# Substitutions in a minibinder against glutamine--fructose-6-phosphate aminotransferase

The target is bacterial glutamine--fructose-6-phosphate aminotransferase [isomerizing], represented by a sequence that may cover a single domain. The site combines a beta strand with a neighbouring, largely nonpolar helical surface. All structures and binding effects described here are computed, not measured.

Target sequence: MNDRIAELSKIFTYAHNFIYLGRGYSYPVALEGALKLKEISYIHAEGYPAAEMKHGPIALIDAEMPVVVIATQNGLYEKVLSNIQEIKARKGKVIALLTKGDTIISKIADYSIELPETLECLDPLITTVPLQLLAYHIAVCKGMDVDQPRNLAKSVTVE

Starting binder, 64 residues: GPPHIKLSLNDITEMAVQMAKRQFGISGPVTKDQIKVWDRSQGWKDPKQIDLWAREIKKYQDSQ

Co-folded model of the target and the binder:
Amino acid sequence: MNDRIAELSKIFTYAHNFIYLGRGYSYPVALEGALKLKEISYIHAEGYPAAEMKHGPIALIDAEMPVVVIATQNGLYEKVLSNIQEIKARKGKVIALLTKGDTIISKIADYSIELPETLECLDPLITTVPLQLLAYHIAVCKGMDVDQPRNLAKSVTVE
Amino acid sequence: GPPHIKLSLNDITEMAVQMAKRQFGISGPVTKDQIKVWDRSQGWKDPKQIDLWAREIKKYQDSQ
């Protein structure tokens, strides 16, 4: 399973920029994913609220820009689908985090990480962990030293 | 191929435990206090989510 994310990560070794998108409670998760990738790989990764895509980030999207989209099943799913359609129209490469059994976004995303059905309050847990691991493996593929504590997590204040 | 990954809750819990062990240098089971510190270090501060994390991680480790 860890090796599955590592294999996916190899696909993106060409990328120098990433965009992360989330709506509602998925926006902080997207922001943390982008920050982790930036911290440990020095890739220019930015998290945006998906609602703001038209006002700036959409202009950056092309075939060399991977876009990580948190698209788990919730009340905002249809709005996230619309964002993905805009990204694909710009030839962006979509990496979608999906809920198991998805038959809509799974057909249009270029890559996906399918996550278990769970209580909605656990969505941040099930999305955060694979995003942190993805950032870790992208950094490994780019030859970064990721075995230092700072490369795997933020500073811990309880020391 | 690898373009479409499927993860179970157990897979995600295992990943979280391994990441916490690496961060804190833990060789045994991850404790509830370590889960709370790890979760906050990832930017999450919602007490309900922290408690749910702790329960899921305990269930995973108890099944090992």
């Amino acid at each position: 399973m860890n090796d599955r994310i590592a294999e996916l990560s190899k696909i993106f070794t060409y990328a120098h920029n990433f965009i992360y998108l989330g709506r509602g409670y998925s926006y902080p998760v997207a922001l943390e994913g982008a920050l982790k990738l930036k911290e440990i790989s020095y890739i220019h990764a930015e998290g945006y609220p998906a609602a703001e895509m038209k006002h700036g980030p959409i202009a950056l999207i092309d075939a060399e820009m991977p876009v990580v989209v948190i698209a788990t099943q919730n009340g905002l799913y249809e709005k996230v689908l619309s964002n993905i359609q805009e990204i694909k129209a710009r030839k962006g490469k979509v990496i979608a985090l999906l809920t198991k059994g998805d038959t809509i976004i799974s057909k249009i995303a270029d890559y996906s990480i399918e996550l278990p059905e769970t209580l909605e309050c656990l969505d941040p847990l099930i999305t955060t962990v694979p995003l942190q691991l993805l950032a870790y493996h992208i950094a490994v593929c780019k030859g970064m030293d990721v075995d230092q504590p700072r490369n795997l997590a933020k500073s811990v204040t309880v020391e | 191929g690898p373009p479409h990954i499927k993860l179970s809750l157990n897979d995600i819990t295992e990943m979280a435990v391994q990441m916490a062990k690496r961060q804190f240098g833990i060789s045994g089971p991850v404790t509830k206090d370590q889960i709370k510190v790890w979760d906050r270090s990832q930017g999450w501060k919602d007490p309900k989510q922290i408690d749910l994390w702790a329960r899921e991680i305990k269930k995973y480790q108890d099944s090992q």

The binder pairs a short strand with target S112 and E114. Its first helix lies against target I126, V129 and L133, while a loop and its third helix cover the stretch from target C121 to L125. Each design is made from, and compared with, the working design, meaning the best one so far.

## The strand and its surroundings

The first design combines L to I at position 7 with M to H at position 19. Binder L7 rests against target I113, L115 and P130 and shares a backbone hydrogen bond with E114, while binder M19 touches target Q132. For this pair, predicted binding is far lower, and the starting design stays. No reliable pose emerges. Branching near the backbone or a polar ring replacing methionine could spoil the fit, but the effects cannot be separated.

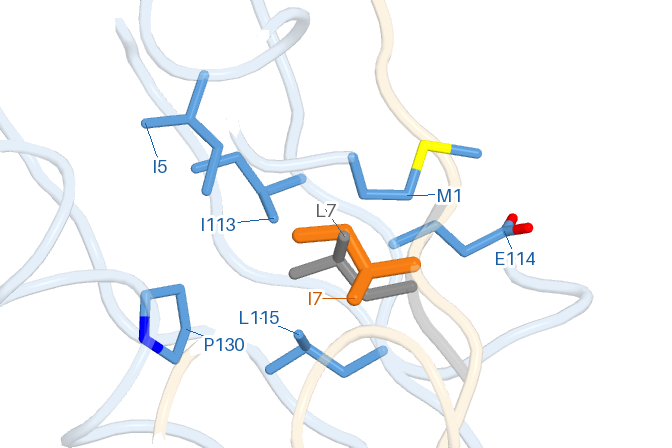
L to I at position 7 near target I113, L115 and P130, with the old side chain gray, the new one orange and target residues blue. Dashes in these pictures mark polar contacts in a single prediction; the text counts only contacts that most of the models share.

Next comes V to E at position 37, in the second helix, where valine only grazes target V156. The computed verdict is an equivalent binder, and the substitution is not kept. Glutamate finds no lasting partner, which suggests a position peripheral enough to accept a charge.

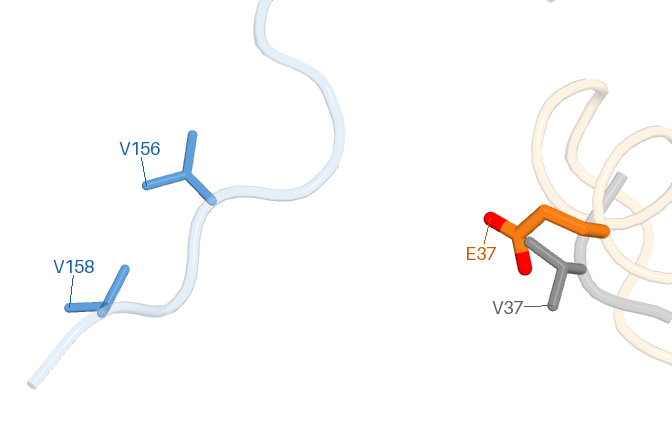
V to E at position 37, with target V156 and V158.

H to W at position 4 replaces a strand residue that hydrogen bonds to target S112. The predicted binding call is no appreciable change, so histidine stays. Tryptophan contacts target L8, I11 and Y111 and pairs with the S112 backbone. Binder P3, however, gives up target Y111 and S112 for E114, so the gains may simply offset the losses.

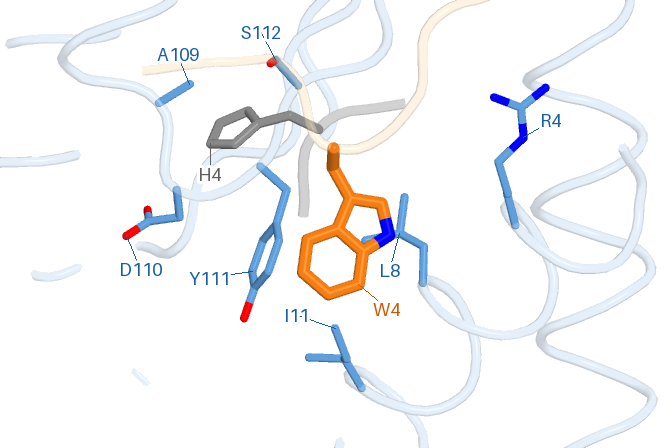
H to W at position 4, with target L8, I11, Y111 and S112.

## The helical surface and its borders

W to F at position 44 comes with W to M at position 53. Binder W44, in the loop, touches target P28, V29 and P124, and binder W53, in the third helix, touches target L125 and V129. With these substitutions, predicted affinity rises, and both enter the working design. Binder F44 sits on target P124 and T128, and binder M53 on target L125. Binder Q42 and I57 also reach target Q132 and L125, respectively. Smaller side chains may let the surfaces settle together, though neither substitution can be credited alone.

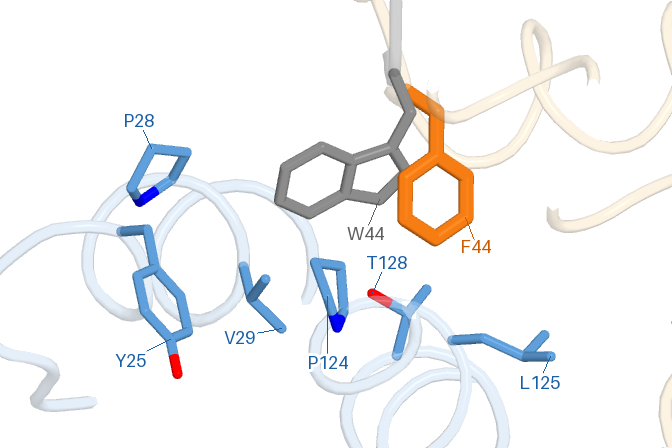
W to F at position 44, with target P28, V29, P124 and T128.

Q to L at position 42 alters the second-helix residue lying against target Q132. For this substitution, modelled binding is lower, and glutamine remains. Leucine contacts target T128 instead, with a backbone hydrogen bond as well. Binder A16 gains target V129, while binder I57 loses target L125. A polar amide may suit the neighbourhood of target Q132 better than a branched hydrocarbon.

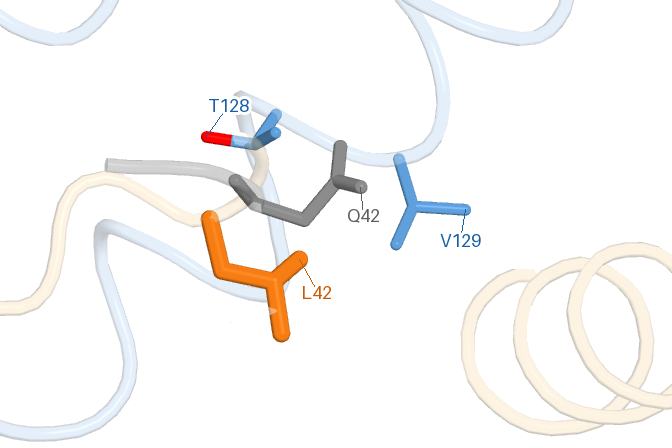
Q to L at position 42, with target T128 and V129 and the old binder superimposed on the new pose.

Another design pairs S to L at position 8 with M to S at position 19. Binder S8, a loop residue, brushes target P116, and binder M19 now contacts target Q132 and L133. The predicted verdict is a severely impaired binder, and neither substitution is kept. The binder cannot be placed with confidence. Serine is probably too short and polar to replace methionine's packing, but the leucine may also contribute.

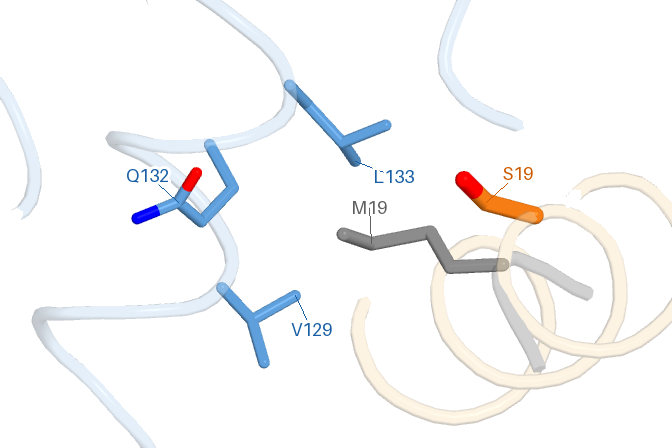
M to S at position 19, with target V129, Q132 and L133 and the variant superimposed on the earlier design's pose.

K to P at position 6 is combined with Q to L at position 42. Binder K6 lies against target E114 and makes a backbone hydrogen bond to R4, while binder Q42 touches target Q132. The computed call is a loss of binding, leaving the working design unchanged. Proline keeps the bond to target R4 but loses E114, and leucine again moves to target T128 as binder I57 leaves target L125. Proline generally suits strands poorly, but the leucine is unfavorable by itself, so any cost of proline remains uncertain.

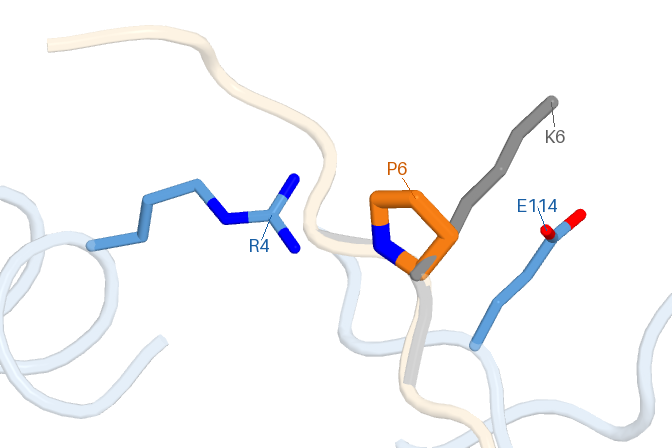
K to P at position 6, with target R4 and E114.

D to L at position 39 changes a second-helix residue with no persistent target contact. Through this substitution, predicted affinity rises sharply, and leucine is carried forward. It only skims target L125, and binder Q49 loses target P124, so the contacts do not explain the size of the gain. Removing a charge near a nonpolar surface may help, as may leucine's stronger tendency to form a helix.

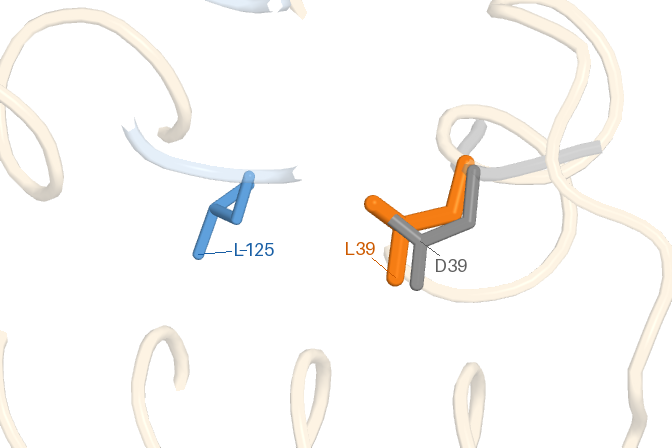
D to L at position 39, with target L125.

## The third and first helices

M to Y at position 53 replaces a side chain now resting on target P124 and L125. For this substitution, predicted binding is higher, and tyrosine joins the working design. It lies against target L122 and L125 and hydrogen bonds to the C121 backbone, although binder E56 and I57 lose their respective contacts with those leucines. The ring probably covers this nonpolar patch better than methionine does.

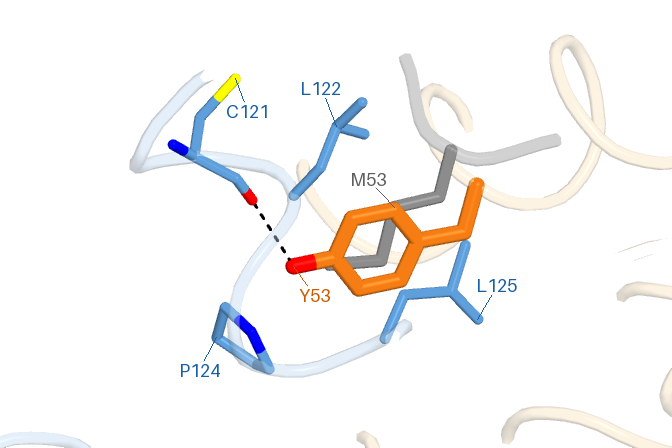
M to Y at position 53, with target C121, L122, P124 and L125.

Y to F at position 53 removes the hydroxyl from the residue bonded to target C121. The modelled verdict is an equivalent binder, and tyrosine stays. Phenylalanine contacts target L122, P124 and L125 without the hydrogen bond, suggesting that the ring supplies most of the advantage over methionine.

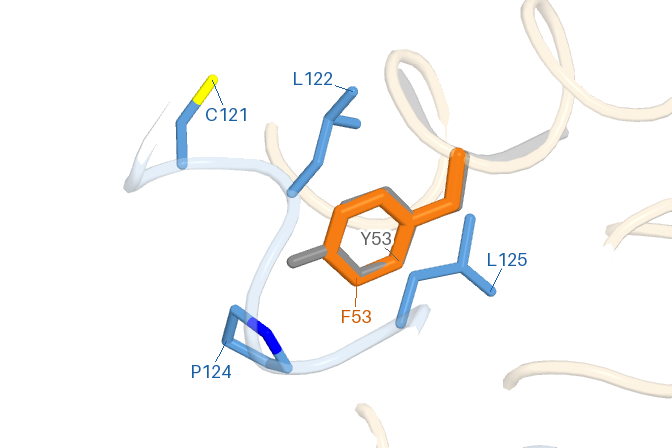
Y to F at position 53, with target C121, L122, P124 and L125.

R to D at position 22 accompanies L to I at position 52. Binder R22 leans on target Y136, and binder L52 on target C121 and L122. The expected binding call is essentially no change, and neither is adopted. Aspartate has no stable contact and isoleucine just reaches target L122, while binder L7, L9 and I57 gain target L115, P116 and L125, respectively. The lost contacts may be minor, or the new ones may compensate.

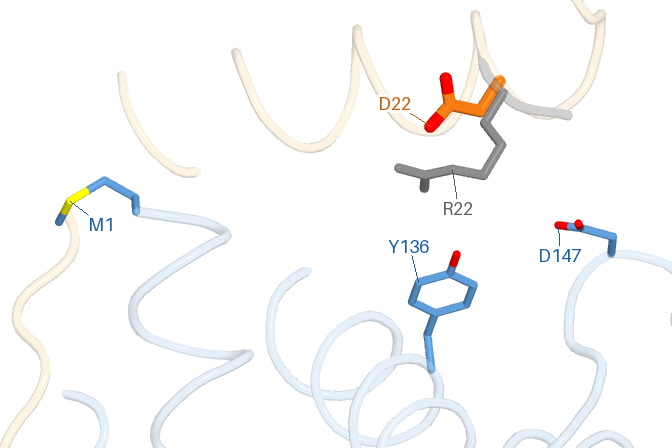
R to D at position 22, with target M1, Y136 and D147.

L to F at position 52 enlarges the side chain against target C121 and L122. With this modification, computed affinity holds steady, and leucine remains. Phenylalanine touches the same residues, so its extra bulk appears to find no additional use.

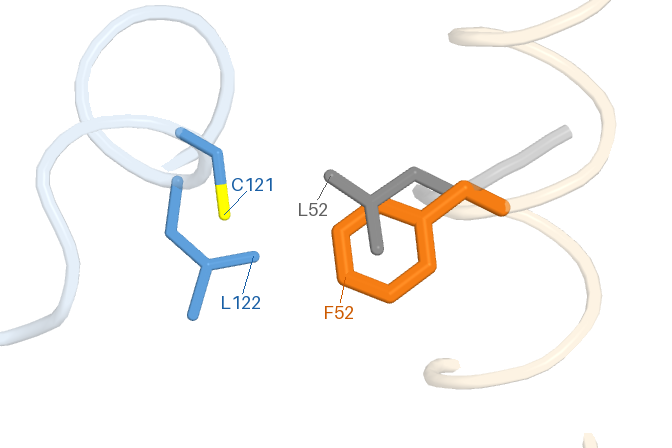
L to F at position 52, with target C121 and L122.

M to W at position 19 replaces the first-helix methionine lying on target Q132 and L133. For this substitution, predicted binding is lower, and methionine is retained. Tryptophan keeps target L133 and reaches Y136 and L152, but leaves Q132, and binder R22 loses target Y136. The rigid ring probably fits less well than a slender, flexible chain, despite its wider reach.

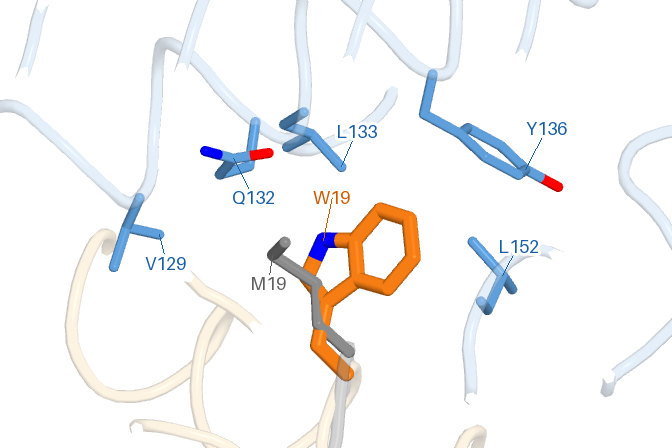
M to W at position 19, with target Q132, L133, Y136 and L152.

## The rim, the strand and the adjoining helix

S to M at position 41 lengthens a second-helix residue in faint contact with target V156. The predicted verdict is an equivalent binder, so serine stays. Methionine makes only glancing contact with target E32, K154 and V156, apparently finding no pocket to fill.

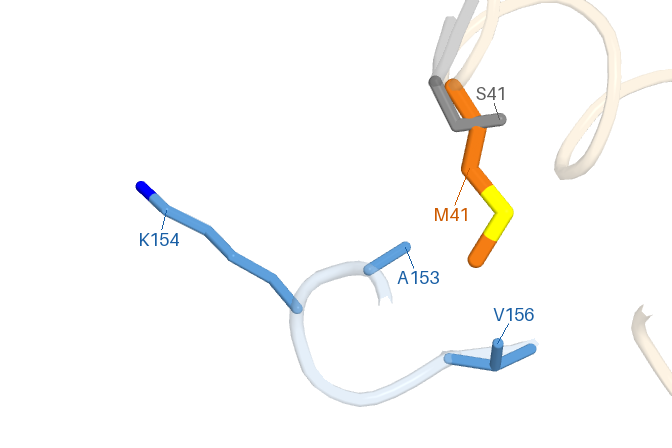
S to M at position 41, with target A153, K154 and V156.

P to M at position 3 changes a loop residue that touches target Y111 and pairs with the S112 backbone. The computed binding call is no real change, and proline remains. Methionine turns to target E7 and L8 while preserving the backbone bond, which suggests an even exchange of side-chain contacts.

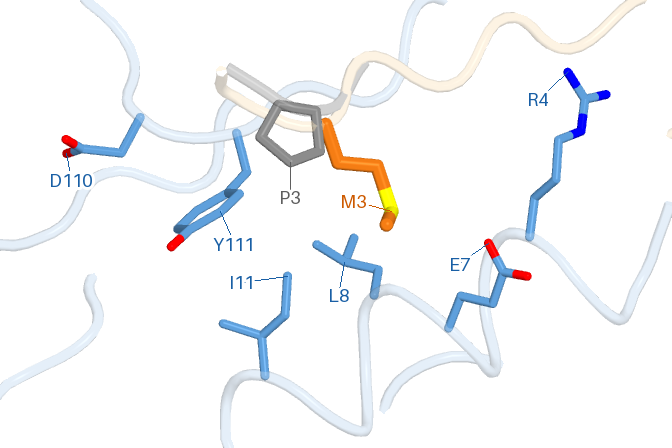
P to M at position 3, with target E7, L8 and Y111.

H to N at position 4 replaces a residue that hydrogen bonds to target S112 and has a backbone bond to target R4. Through this substitution, modelled affinity holds steady, and histidine is kept. Asparagine retains the bond to target S112 but not R4, and binder L52 loses target C121. As tryptophan is also tolerated, position 4 seems to demand little of its side chain.

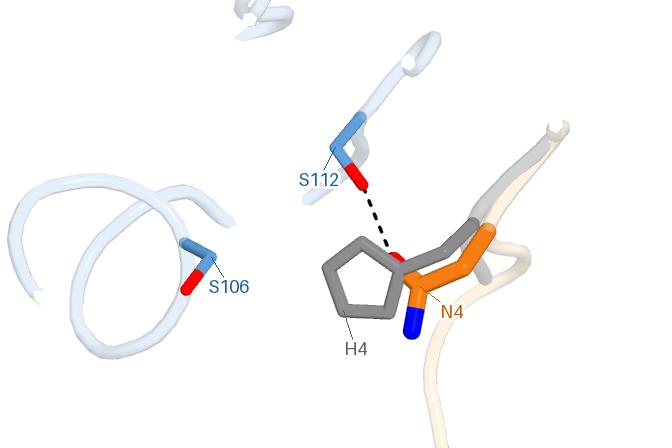
H to N at position 4, with target S106 and S112.

I to F at position 12 is paired with L to F at position 52. Binder I12 sits among target P116, I126 and V129, and binder L52 against target C121 and L122. For this pair, predicted binding is far lower, and both are discarded. Binder F52 keeps the same partners, but F12 loses target P116, which binder L9 picks up, and binder L7 loses target P130. Because the substitution at 52 is neutral alone, the likelier cause is a ring crowding the space at position 12.

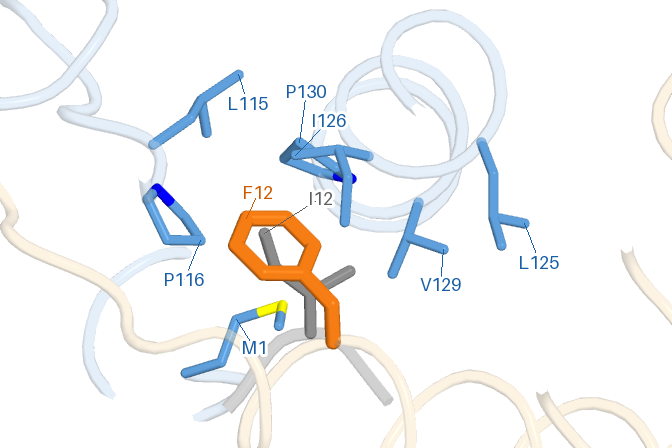
I to F at position 12, with target P116, I126, V129 and P130.

L to F at position 7 changes the strand residue that contacts target I113 and P130 and pairs with the E114 backbone. The computed verdict is an equivalent binder, and leucine stays. Phenylalanine preserves the backbone bond and touches target M1, I5, I113 and L115. Nearby, binder I12 trades target P116 for P130, and binder M15 loses target I5. The interface seems to rearrange around the ring without net benefit.

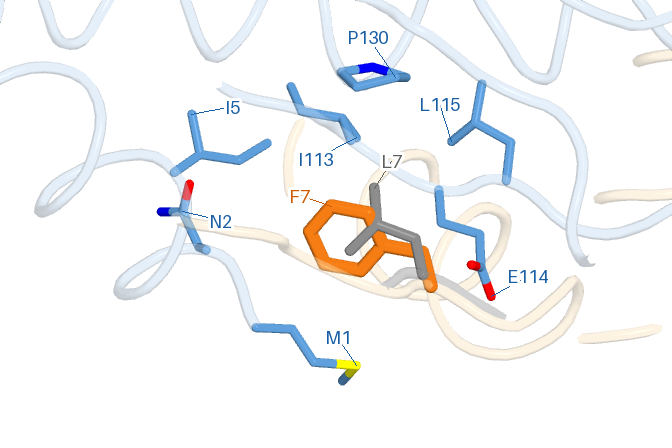
L to F at position 7, with target M1, I5, I113, E114 and L115.

## The interface as a whole

The best design overall carries D to L at position 39, W to F at position 44 and W to Y at position 53, the last by way of methionine. It is predicted to bind far better than the start, and its interface is modelled with confidence.

Final sequence: GPPHIKLSLNDITEMAVQMAKRQFGISGPVTKDQIKVWLRSQGFKDPKQIDLYAREIKKYQDSQ

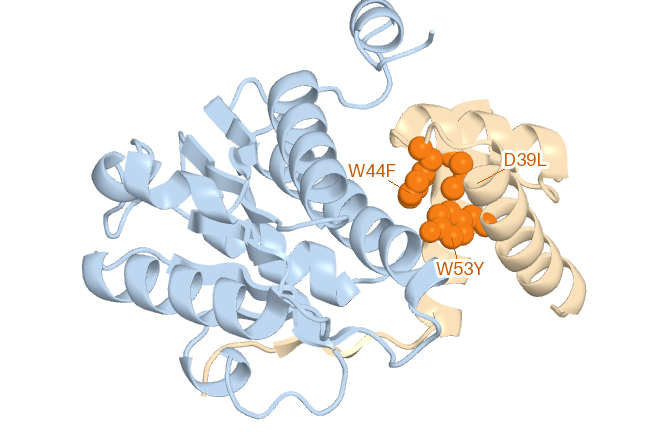
The final complex, with the target pale blue, the binder pale orange and side chains that differ from the start as orange spheres.

The predictions favor a binder that pairs its backbone with target S112 and E114 and covers the adjoining surface with nonpolar side chains. Binder I5 and L7 meet target I113, with phenylalanine also acceptable at 7, while binder I12 and M15 meet target V129. They favor a compact aliphatic residue at 12, flexible methionine at 19, leucine over aspartate at 39 and glutamine over leucine at 42. Along target C121 to T128, the preferred arrangement has tyrosine or phenylalanine at 53 and phenylalanine at 44, the latter assessed only as part of a pair.

Binder positions 3, 4, 22, 37, 41 and 52 appear more permissive. The predictions argue against tryptophan at 19, leucine at 42 and probably phenylalanine at 12. Polar replacements at 19 also warrant caution, although that evidence comes only from paired substitutions.